The target was a bacterial serine/threonine protein kinase, possibly a single domain of it.

Target sequence: MNPHVDKCPGCGILLPQSIAEPPSRYLASGACWQLINELEYYTLSLADPYFIHQLVVDTYGAQHTGPQTRPITTAFALIGLQLAIEKGYTGRQVQQAHMALALQQKNWPRLTMPDQTGTLTVSHGLLAGAGEPRHGRIHEWAESVWQRWAPWHNWTRDCVNRYQL

Starting minibinder: MSKIEKVAKEIDEELKKFLKRVVENLELYLEGDDELKKLLRDFVKKVLSGEVFDDEEKAKKKYKKVKKEAVAVMHEIRERWLEKQ

The predicted pose of the binder on its target:
Amino acid sequence: MNPHVDKCPGCGILLPQSIAEPPSRYLASGACWQLINELEYYTLSLADPYFIHQLVVDTYGAQHTGPQTRPITTAFALIGLQLAIEKGYTGRQVQQAHMALALQQKNWPRLTMPDQTGTLTVSHGLLAGAGEPRHGRIHEWAESVWQRWAPWHNWTRDCVNRYQL
Amino acid sequence: MSKIEKVAKEIDEELKKFLKRVVENLELYLEGDDELKKLLRDFVKKVLSGEVFDDEEKAKKKYKKVKKEAVAVMHEIRERWLEKQ
Repeated sequence: MNPHVDKCPGCGILLPQSIAEPPSRYLASGACWQLINELEYYTLSLADPYFIHQLVVDTYGAQHTGPQTRPITTAFALIGLQLAIEKGYTGRQVQQAHMALALQQKNWPRLTMPDQTGTLTVSHGLLAGAGEPRHGRIHEWAESVWQRWAPWHNWTRDCVNRYQL
Repeated sequence: MSKIEKVAKEIDEELKKFLKRVVENLELYLEGDDELKKLLRDFVKKVLSGEVFDDEEKAKKKYKKVKKEAVAVMHEIRERWLEKQ
């Protein structure tokens, strides 16, 4: 490995060494956190009726679950991914579903993140040109992460049905 | 108005549009939560009370900094909301 390259402990992305502070609640390197902040800046700048920003947030959270991550954060990320990917929810609909869910359930189990080897990362979206190419790449990234969480698919679907999301 | 000042004004207007979108994106989390509303309000007040530059490069630097800070504030609000549930 190049001594000036660091591996993100969550997603495994290899990035040039950076002095950027890692996030306190996600299993991520500071360099990776910098990349997601750039992607979130992009998605927050959009007047996007689908609110793809929510998909970005949930994808990153699911892919960077670690010991300091709150159980509810990971559970809501997975539920958001299931709603977006399997039920076609927009980001606004996911946001509304998260609000409704919070009224119904307060305690969530701590989920262990599956190995992310071979899963797409934030860079998949960022390396594309802005607009439809990037949005398509973001969806591919989200599907890759959701697929990696296959051991928890039925649990997630059961949650969605139980709470009528 | 000089060309430089016109470009700087346009950057400031884009900054205000960006802040509006951040507020709109967080509104569901702010419903009924005065603490989270104050956190967002304090951030917006900080940005709006800051210097407005008539120099393009300074306006761009401010905008880039504010955008990074806005993403951080959004994460803080979301995390605090999740913690309260």

All structures and binding effects described here were computed, not measured.

## Variant 1: L28Y, K67Y

The starting design served as the template, the running best against which replacements were judged. Its Leu28 lay against the target's Gln95, Gln96 and Met99, and its Lys67 hydrogen-bonded to target Tyr41. Replacing both with tyrosine ranked worse. Tyr28 added a hydrogen bond to Gln96, but Tyr67 only rested against Tyr41, and binder Gln85 lost its bond to target Lys106. These losses may have outweighed the gain.

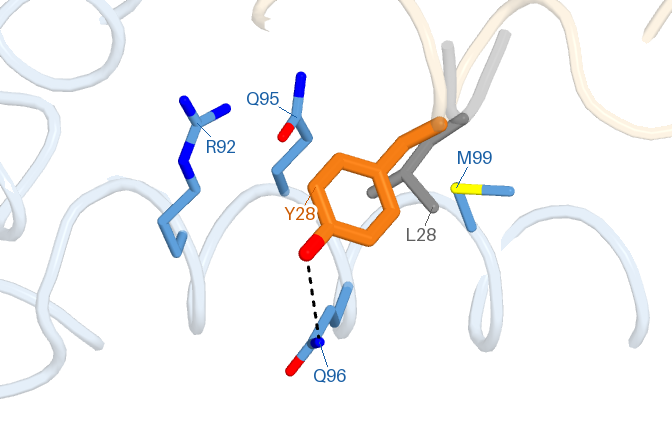
L28Y near target Gln95, Gln96 and Met99, with the old side chain gray, the new one orange and target residues blue. Dashes in these pictures mark polar contacts in a single prediction; the text goes by what most predictions agree on, which may be fewer bonds.

## Variant 2: R21D, Y29F

Binder Arg21 hydrogen-bonded to the backbone of target Ser45, while Tyr29 touched target Met99. The pair was predicted to be severely damaging. Phe29 stayed on Met99, but Asp21 only grazed the target, and Gln85 again lost its hydrogen bond. A short carboxylate probably could not replace arginine as a long-reaching donor.

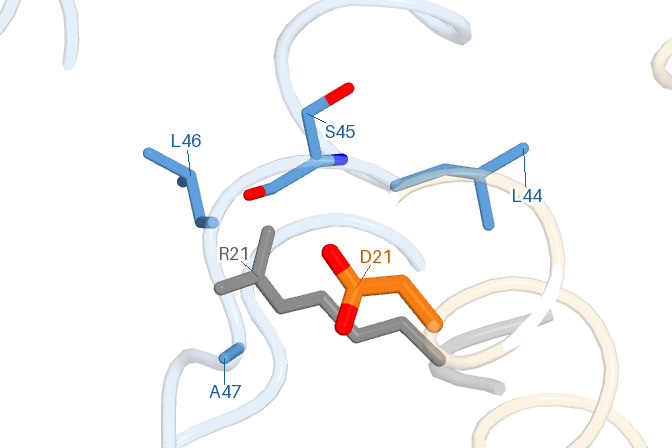
R21D beside target Leu44, Ser45, Leu46 and Ala47.

## Variant 3: E24H, E83V

The binder's Glu24 brushed target Arg92, and its Glu83 formed a salt bridge with target Arg70. The modelled interaction got weaker. His24 hydrogen-bonded to Arg92, whereas Val83 touched Arg70 without pairing its charge, a plausible source of the loss.

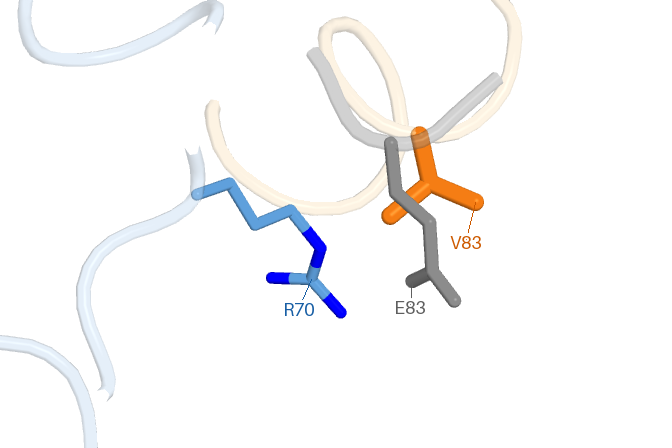
E83V next to target Arg70.

## Variant 4: L28R, R78F

Binder Leu28 sat on the target's Gln95, Gln96 and Met99, and Arg78 lay across target Val57 while pairing with Asp58. The calculation strongly disfavored this variant. Arg28 kept leucine's neighbors but brought a charge near nonpolar Met99. Phe78 hardly reached Val57, and the salt bridges from binder positions 78 and 83 both disappeared. Either replacement could have been responsible.

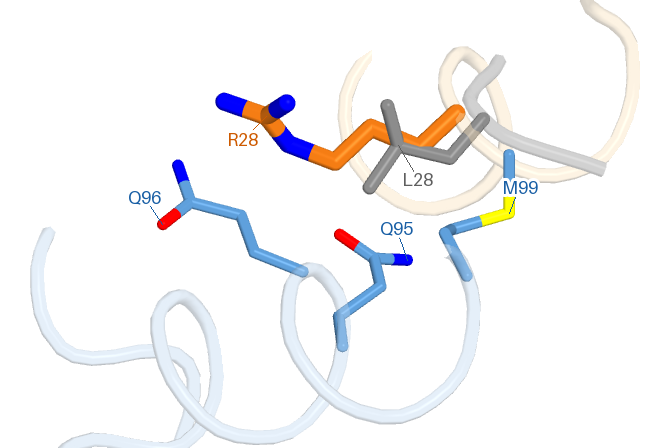
L28R against target Gln95, Gln96 and Met99.

## Variant 5: Y29I, Q85Y

In the template, Tyr29 contacted target Met99, and Gln85 touched the target's Ile72 and Ala102 and hydrogen-bonded to Lys106. These replacements were expected to hurt. Ile29 shifted to target Gln95, and Tyr85 to Ala102 and Leu103. Binder Asn25 gained hydrogen bonds while Arg21 lost its own, suggesting that the new shapes seated the binder less well.

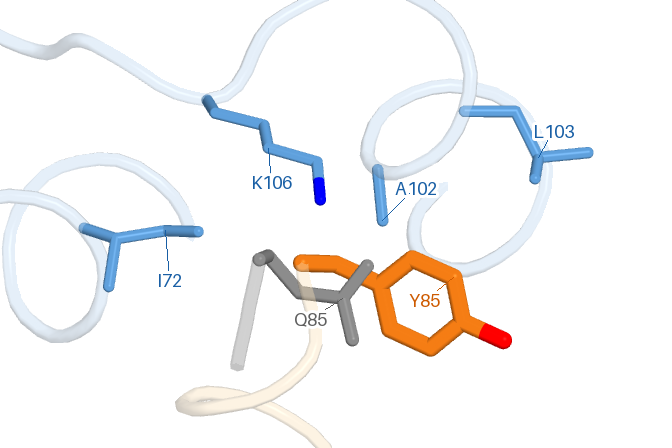
Q85Y among target Ile72, Ala102, Leu103 and Lys106.

## Variant 6: Y63V, E83Y

Binder Tyr63 had no persistent partner on the target, whereas Glu83 paired with target Arg70. The variant ranked worse. Val63 stayed clear of the target, Tyr83 leaned on Arg70 without a salt bridge, and binder Gln85 lost its hydrogen bond. As with valine, removing the negative charge at position 83 seemed the likely cost.

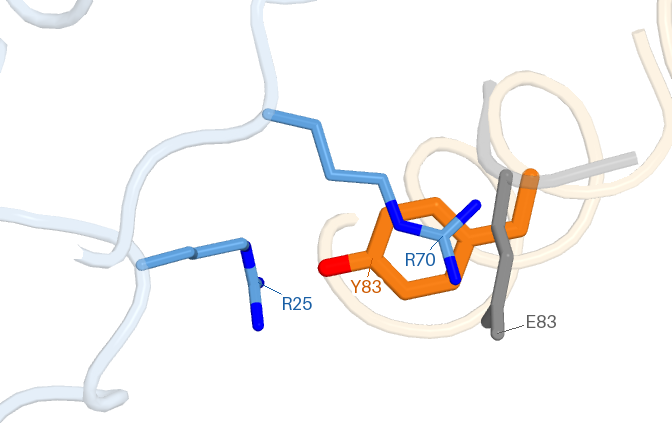
E83Y with target Arg25 and Arg70.

## Variant 7: F18M, V71A

The binder's Phe18 covered target Leu44 and Ser45, and its Val71 nestled against target Asn37, Glu40 and Tyr41. The calculation disfavored the combination. Met18 moved to Tyr41, while Ala71 only skimmed the surface, probably too small to fill the space valine had occupied.

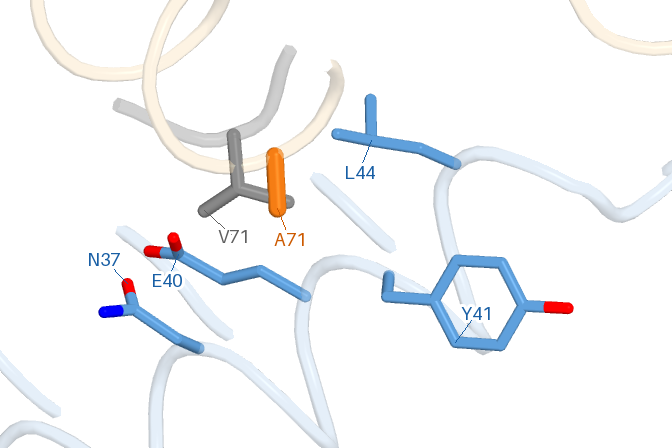
V71A facing target Asn37, Glu40, Tyr41 and Leu44.

## Variant 8: F18L, L30V

Binder Phe18 rested on target Leu44 and Ser45, while Leu30 made no lasting contact with the target. This pair was predicted to be advantageous and became the template. Leu18 kept Leu44, binder Val22 joined it there, and the backbone of binder Glu24 bonded to target Arg92. A compact leucine may have let the first helix settle better, although Val30, still off the interface, could also have contributed.

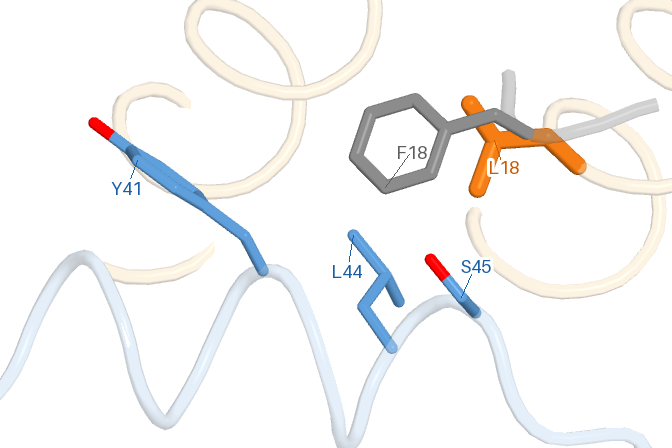
F18L beside target Tyr41, Leu44 and Ser45.

## Variant 9: Y63V, A70G

In the new template, Tyr63 and Ala70 made only glancing contact with target Ser45 and Leu44, respectively. Their replacement left the ranking about unchanged, and the template was kept. Val63 no longer reached the target, Gly70 remained marginal, and binder Glu79 gained a salt bridge to target Arg70. Neither original side chain appeared to contribute much.

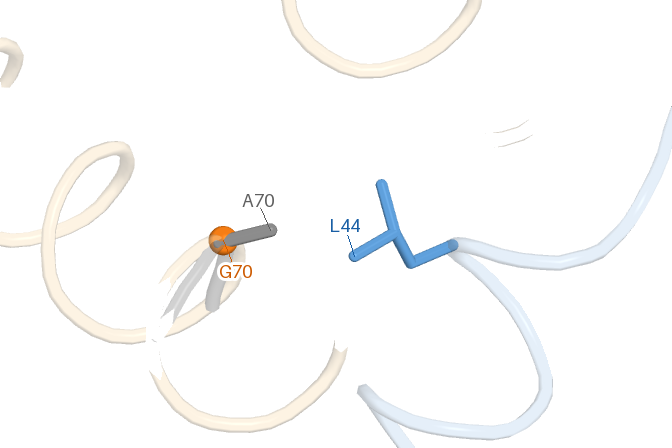
A70G near target Leu44.

## Variant 10: E79D, Q85M

Binder Glu79 lightly touched the target's Pro23, Arg25 and Tyr26, and Gln85 lay on target Ile72 and Ala102. The modelled interaction weakened. Yet Asp79 formed a salt bridge with Arg25, and Met85 kept glutamine's partners, so the contacts did not explain the decline.

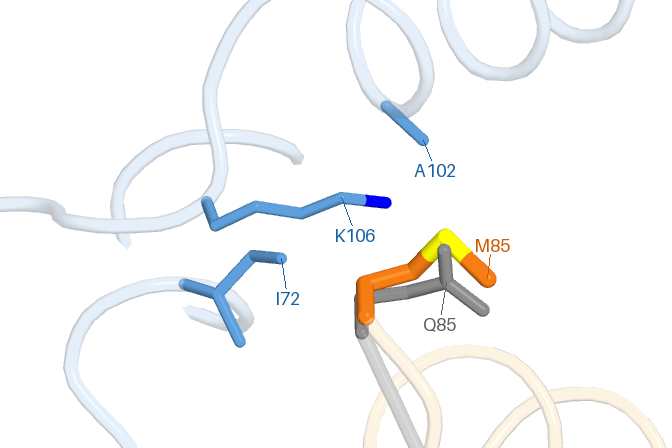
Q85M with target Ile72, Ala102 and Lys106.

## Variant 11: R21K, E79R

The template's Arg21 touched target Leu46 and bonded to the Ser45 backbone, while Glu79 sat loosely near target Arg25. Both replacements together were predicted to be tolerated, with little change, and the template stayed. Lys21 bonded to the Leu46 backbone instead, suggesting that another long, positive donor could serve. Arg79 approached the like-charged Arg25 without an evident net penalty.

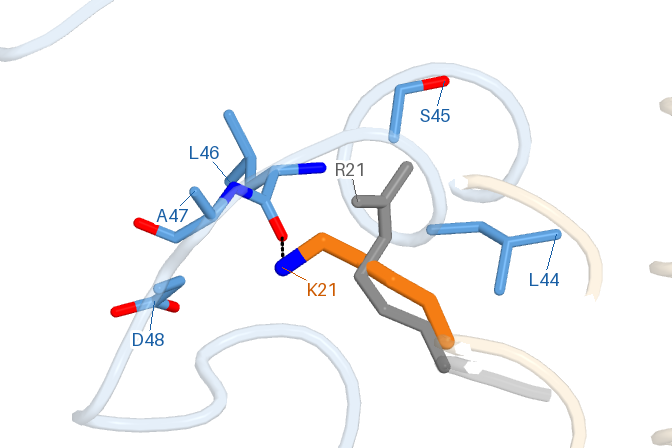
R21K along target residues Leu44 to Asp48.

## Variant 12: K68E, Q85E

Binder Lys68 leaned on target Tyr41, and Gln85 on target Ile72 and Ala102. Glutamate at both positions was expected to hurt. Glu68 left the target, Glu85 merely brushed Lys106, and binder Val22 and Leu28 lost contacts, although Leu82 and Lys84 gained some. Carboxylates probably suited these largely nonpolar patches poorly.

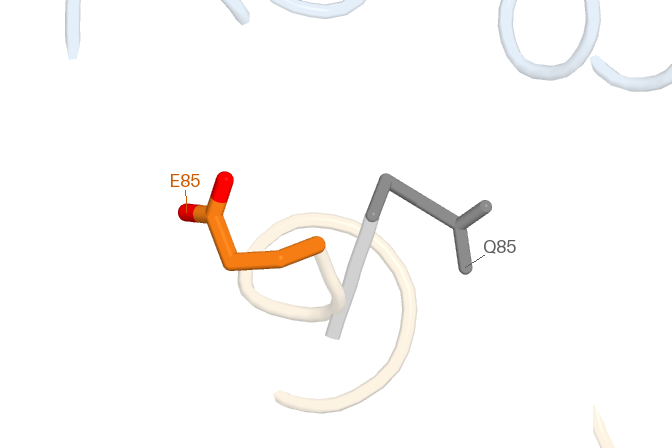
Q85E, with the old binder overlaid on the new pose and no target residue near enough to draw.

## Variant 13: V22L, H75S

The binder's Val22 touched target Leu44, and its His75 lay against target Trp33 and hydrogen-bonded to Glu40. The variant ranked about level with the template, which was retained. Leu22 made only faint contact, but Ser75 bonded to target Arg25 and binder Tyr29 reached target Gln95, perhaps offsetting the losses.

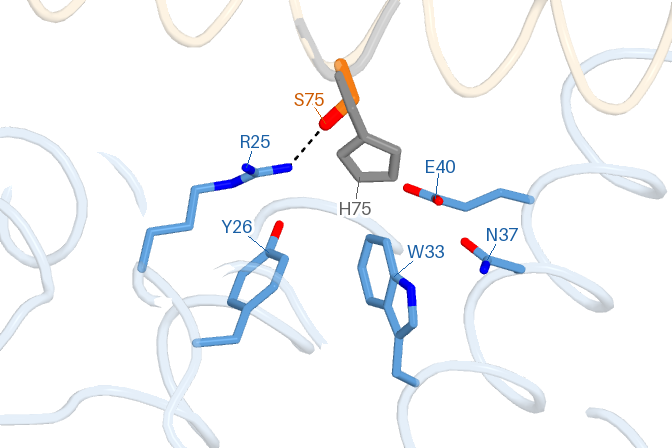
H75S among target Arg25, Tyr26, Trp33, Asn37 and Glu40.

## Variant 14: L28V, Y29T

Binder Leu28 and Tyr29 shared target Met99, with Leu28 also contacting Gln95 and Gln96. The replacements were predicted to be damaging. Val28 and Thr29 scarcely reached Gln95 and Met99, and binder Glu24 lost its backbone bond to target Arg92, though Glu79 paired with target Arg70. The short, branched side chains likely left this patch underfilled.

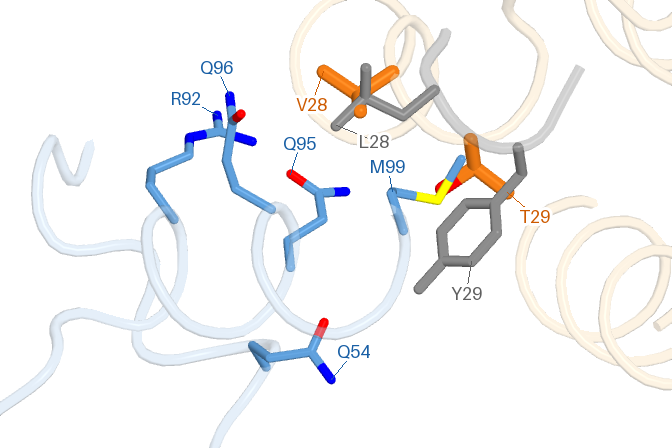
L28V and Y29T facing target Gln54, Arg92, Gln95, Gln96 and Met99.

## Variant 15: E24D, R78A

The backbone of binder Glu24 bonded to target Arg92, while Arg78 touched target Val57 and paired with Asp58. The calculation showed no clear preference, so the template remained. Asp24 preserved the backbone bond. Ala78 lost contact altogether, but binder His75 picked up target Arg25 and Tyr26. The Asp58 salt bridge thus looked dispensable, and its loss alone was unlikely to explain variant 4.

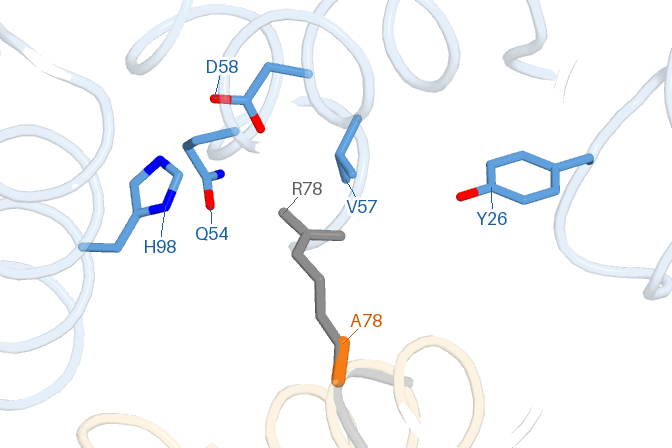
R78A with target Tyr26, Gln54, Val57, Asp58 and His98.

## Variant 16: M74D, W81G

Binder Met74 lay against target Leu44 and His53, and Trp81 against target Phe76, Met99 and Ala102. The modelled interaction stayed about as strong, and the template was unchanged. Asp74 hydrogen-bonded to His53 and binder His75 to target Tyr26, while Gly81 gave up nearly all of tryptophan's contact and other bonds were lost. The contacts did not readily explain this tolerance.

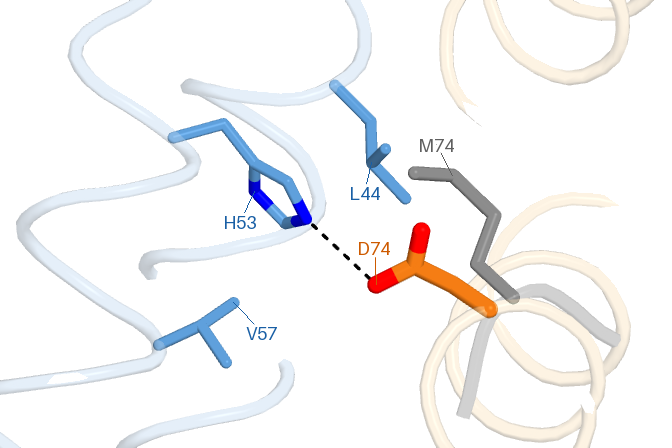
M74D near target Leu44, His53 and Val57.

## Variant 17: L26A, L39I

Neither Leu26, in the binder's first helix, nor Leu39, in its second, consistently touched the target. The variant ranked better and became the template. Both new residues also stayed off the interface, but binder Leu18 moved from target Leu44 to Ser45, and binder Asn25 settled against Leu44. The benefit was presumably indirect, perhaps through altered packing between the binder's helices.

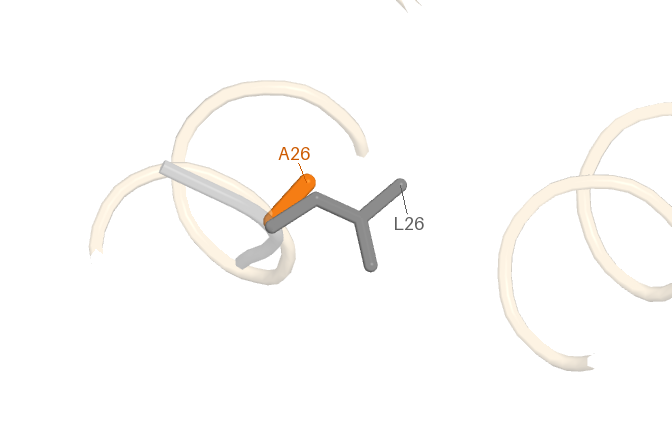
L26A, with no target residue close enough to be shown.

## Variant 18: R21L, V71A

The template's Arg21 now lay along target Leu46 and Ala47, and Val71 against target Glu40 and Tyr41. The modelled interaction became much weaker. Leu21 touched Ser45 and Leu46, Ala71 kept only Tyr41, and binder Glu83 lost its salt bridge despite gains at Glu79 and Leu82. Losing a long, positive side chain and shrinking valine echoed variants 2 and 7, so both may have mattered.

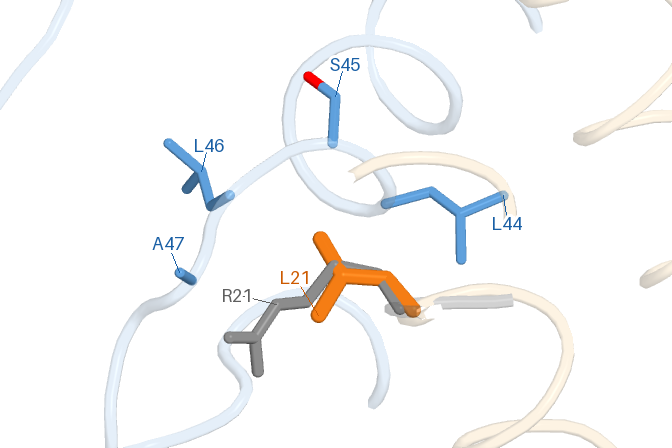
R21L beside target Leu44, Ser45, Leu46 and Ala47.

## The final design and the target's preferences

Variant 17 was the best overall, carrying F18L, L26A, L30V and L39I. It ranked better than the start, and its interface was predicted with confidence.

Final sequence: MSKIEKVAKEIDEELKKLLKRVVENAELYVEGDDELKKILRDFVKKVLSGEVFDDEEKAKKKYKKVKKEAVAVMHEIRERWLEKQ

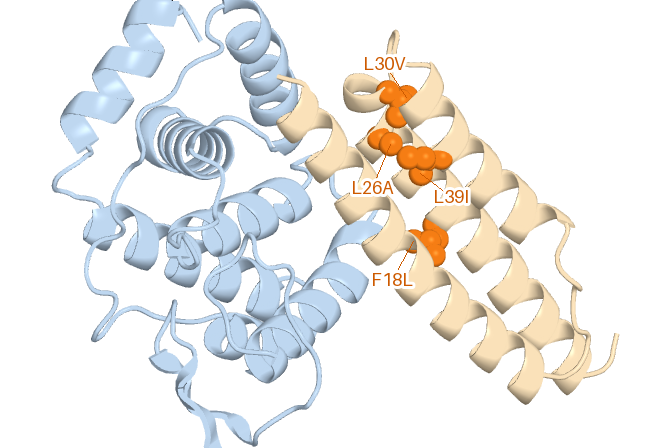
The final complex, with the target pale blue, the binder pale orange and side chains differing from the start as orange spheres.

The binder's first and third helices carried the interface. Because replacements always came in pairs, preferences at single positions remained inferences.

On the first helix, the predictions favored leucine at 18 near target Leu44 and Ser45, and a long, positive side chain at 21 beside the loop at target Leu46. They also favored keeping Leu28 and Tyr29 over the target's Met99 patch. Binder Asn25, never replaced, hydrogen-bonded to target Gln95.

On the third helix and tail, they favored valine's bulk at 71 against target Tyr41, glutamate at 83 opposite target Arg70, and glutamine at 85 beside target Ile72 and Ala102. The untested binder Leu82 covered target Ile72 and Thr73. Binder positions 74, 75, 78, 79 and 81 touched the target, but each tolerated a substantial change in one pairing.

The calculations argued against aspartate or leucine at binder position 21, shrinking residues 28, 29 or 71, neutralizing 83, and placing glutamate at both 68 and 85. An added hydrogen bond or salt bridge was no guarantee of a better ranking, and both predicted gains came from modest nonpolar replacements, mostly away from the interface.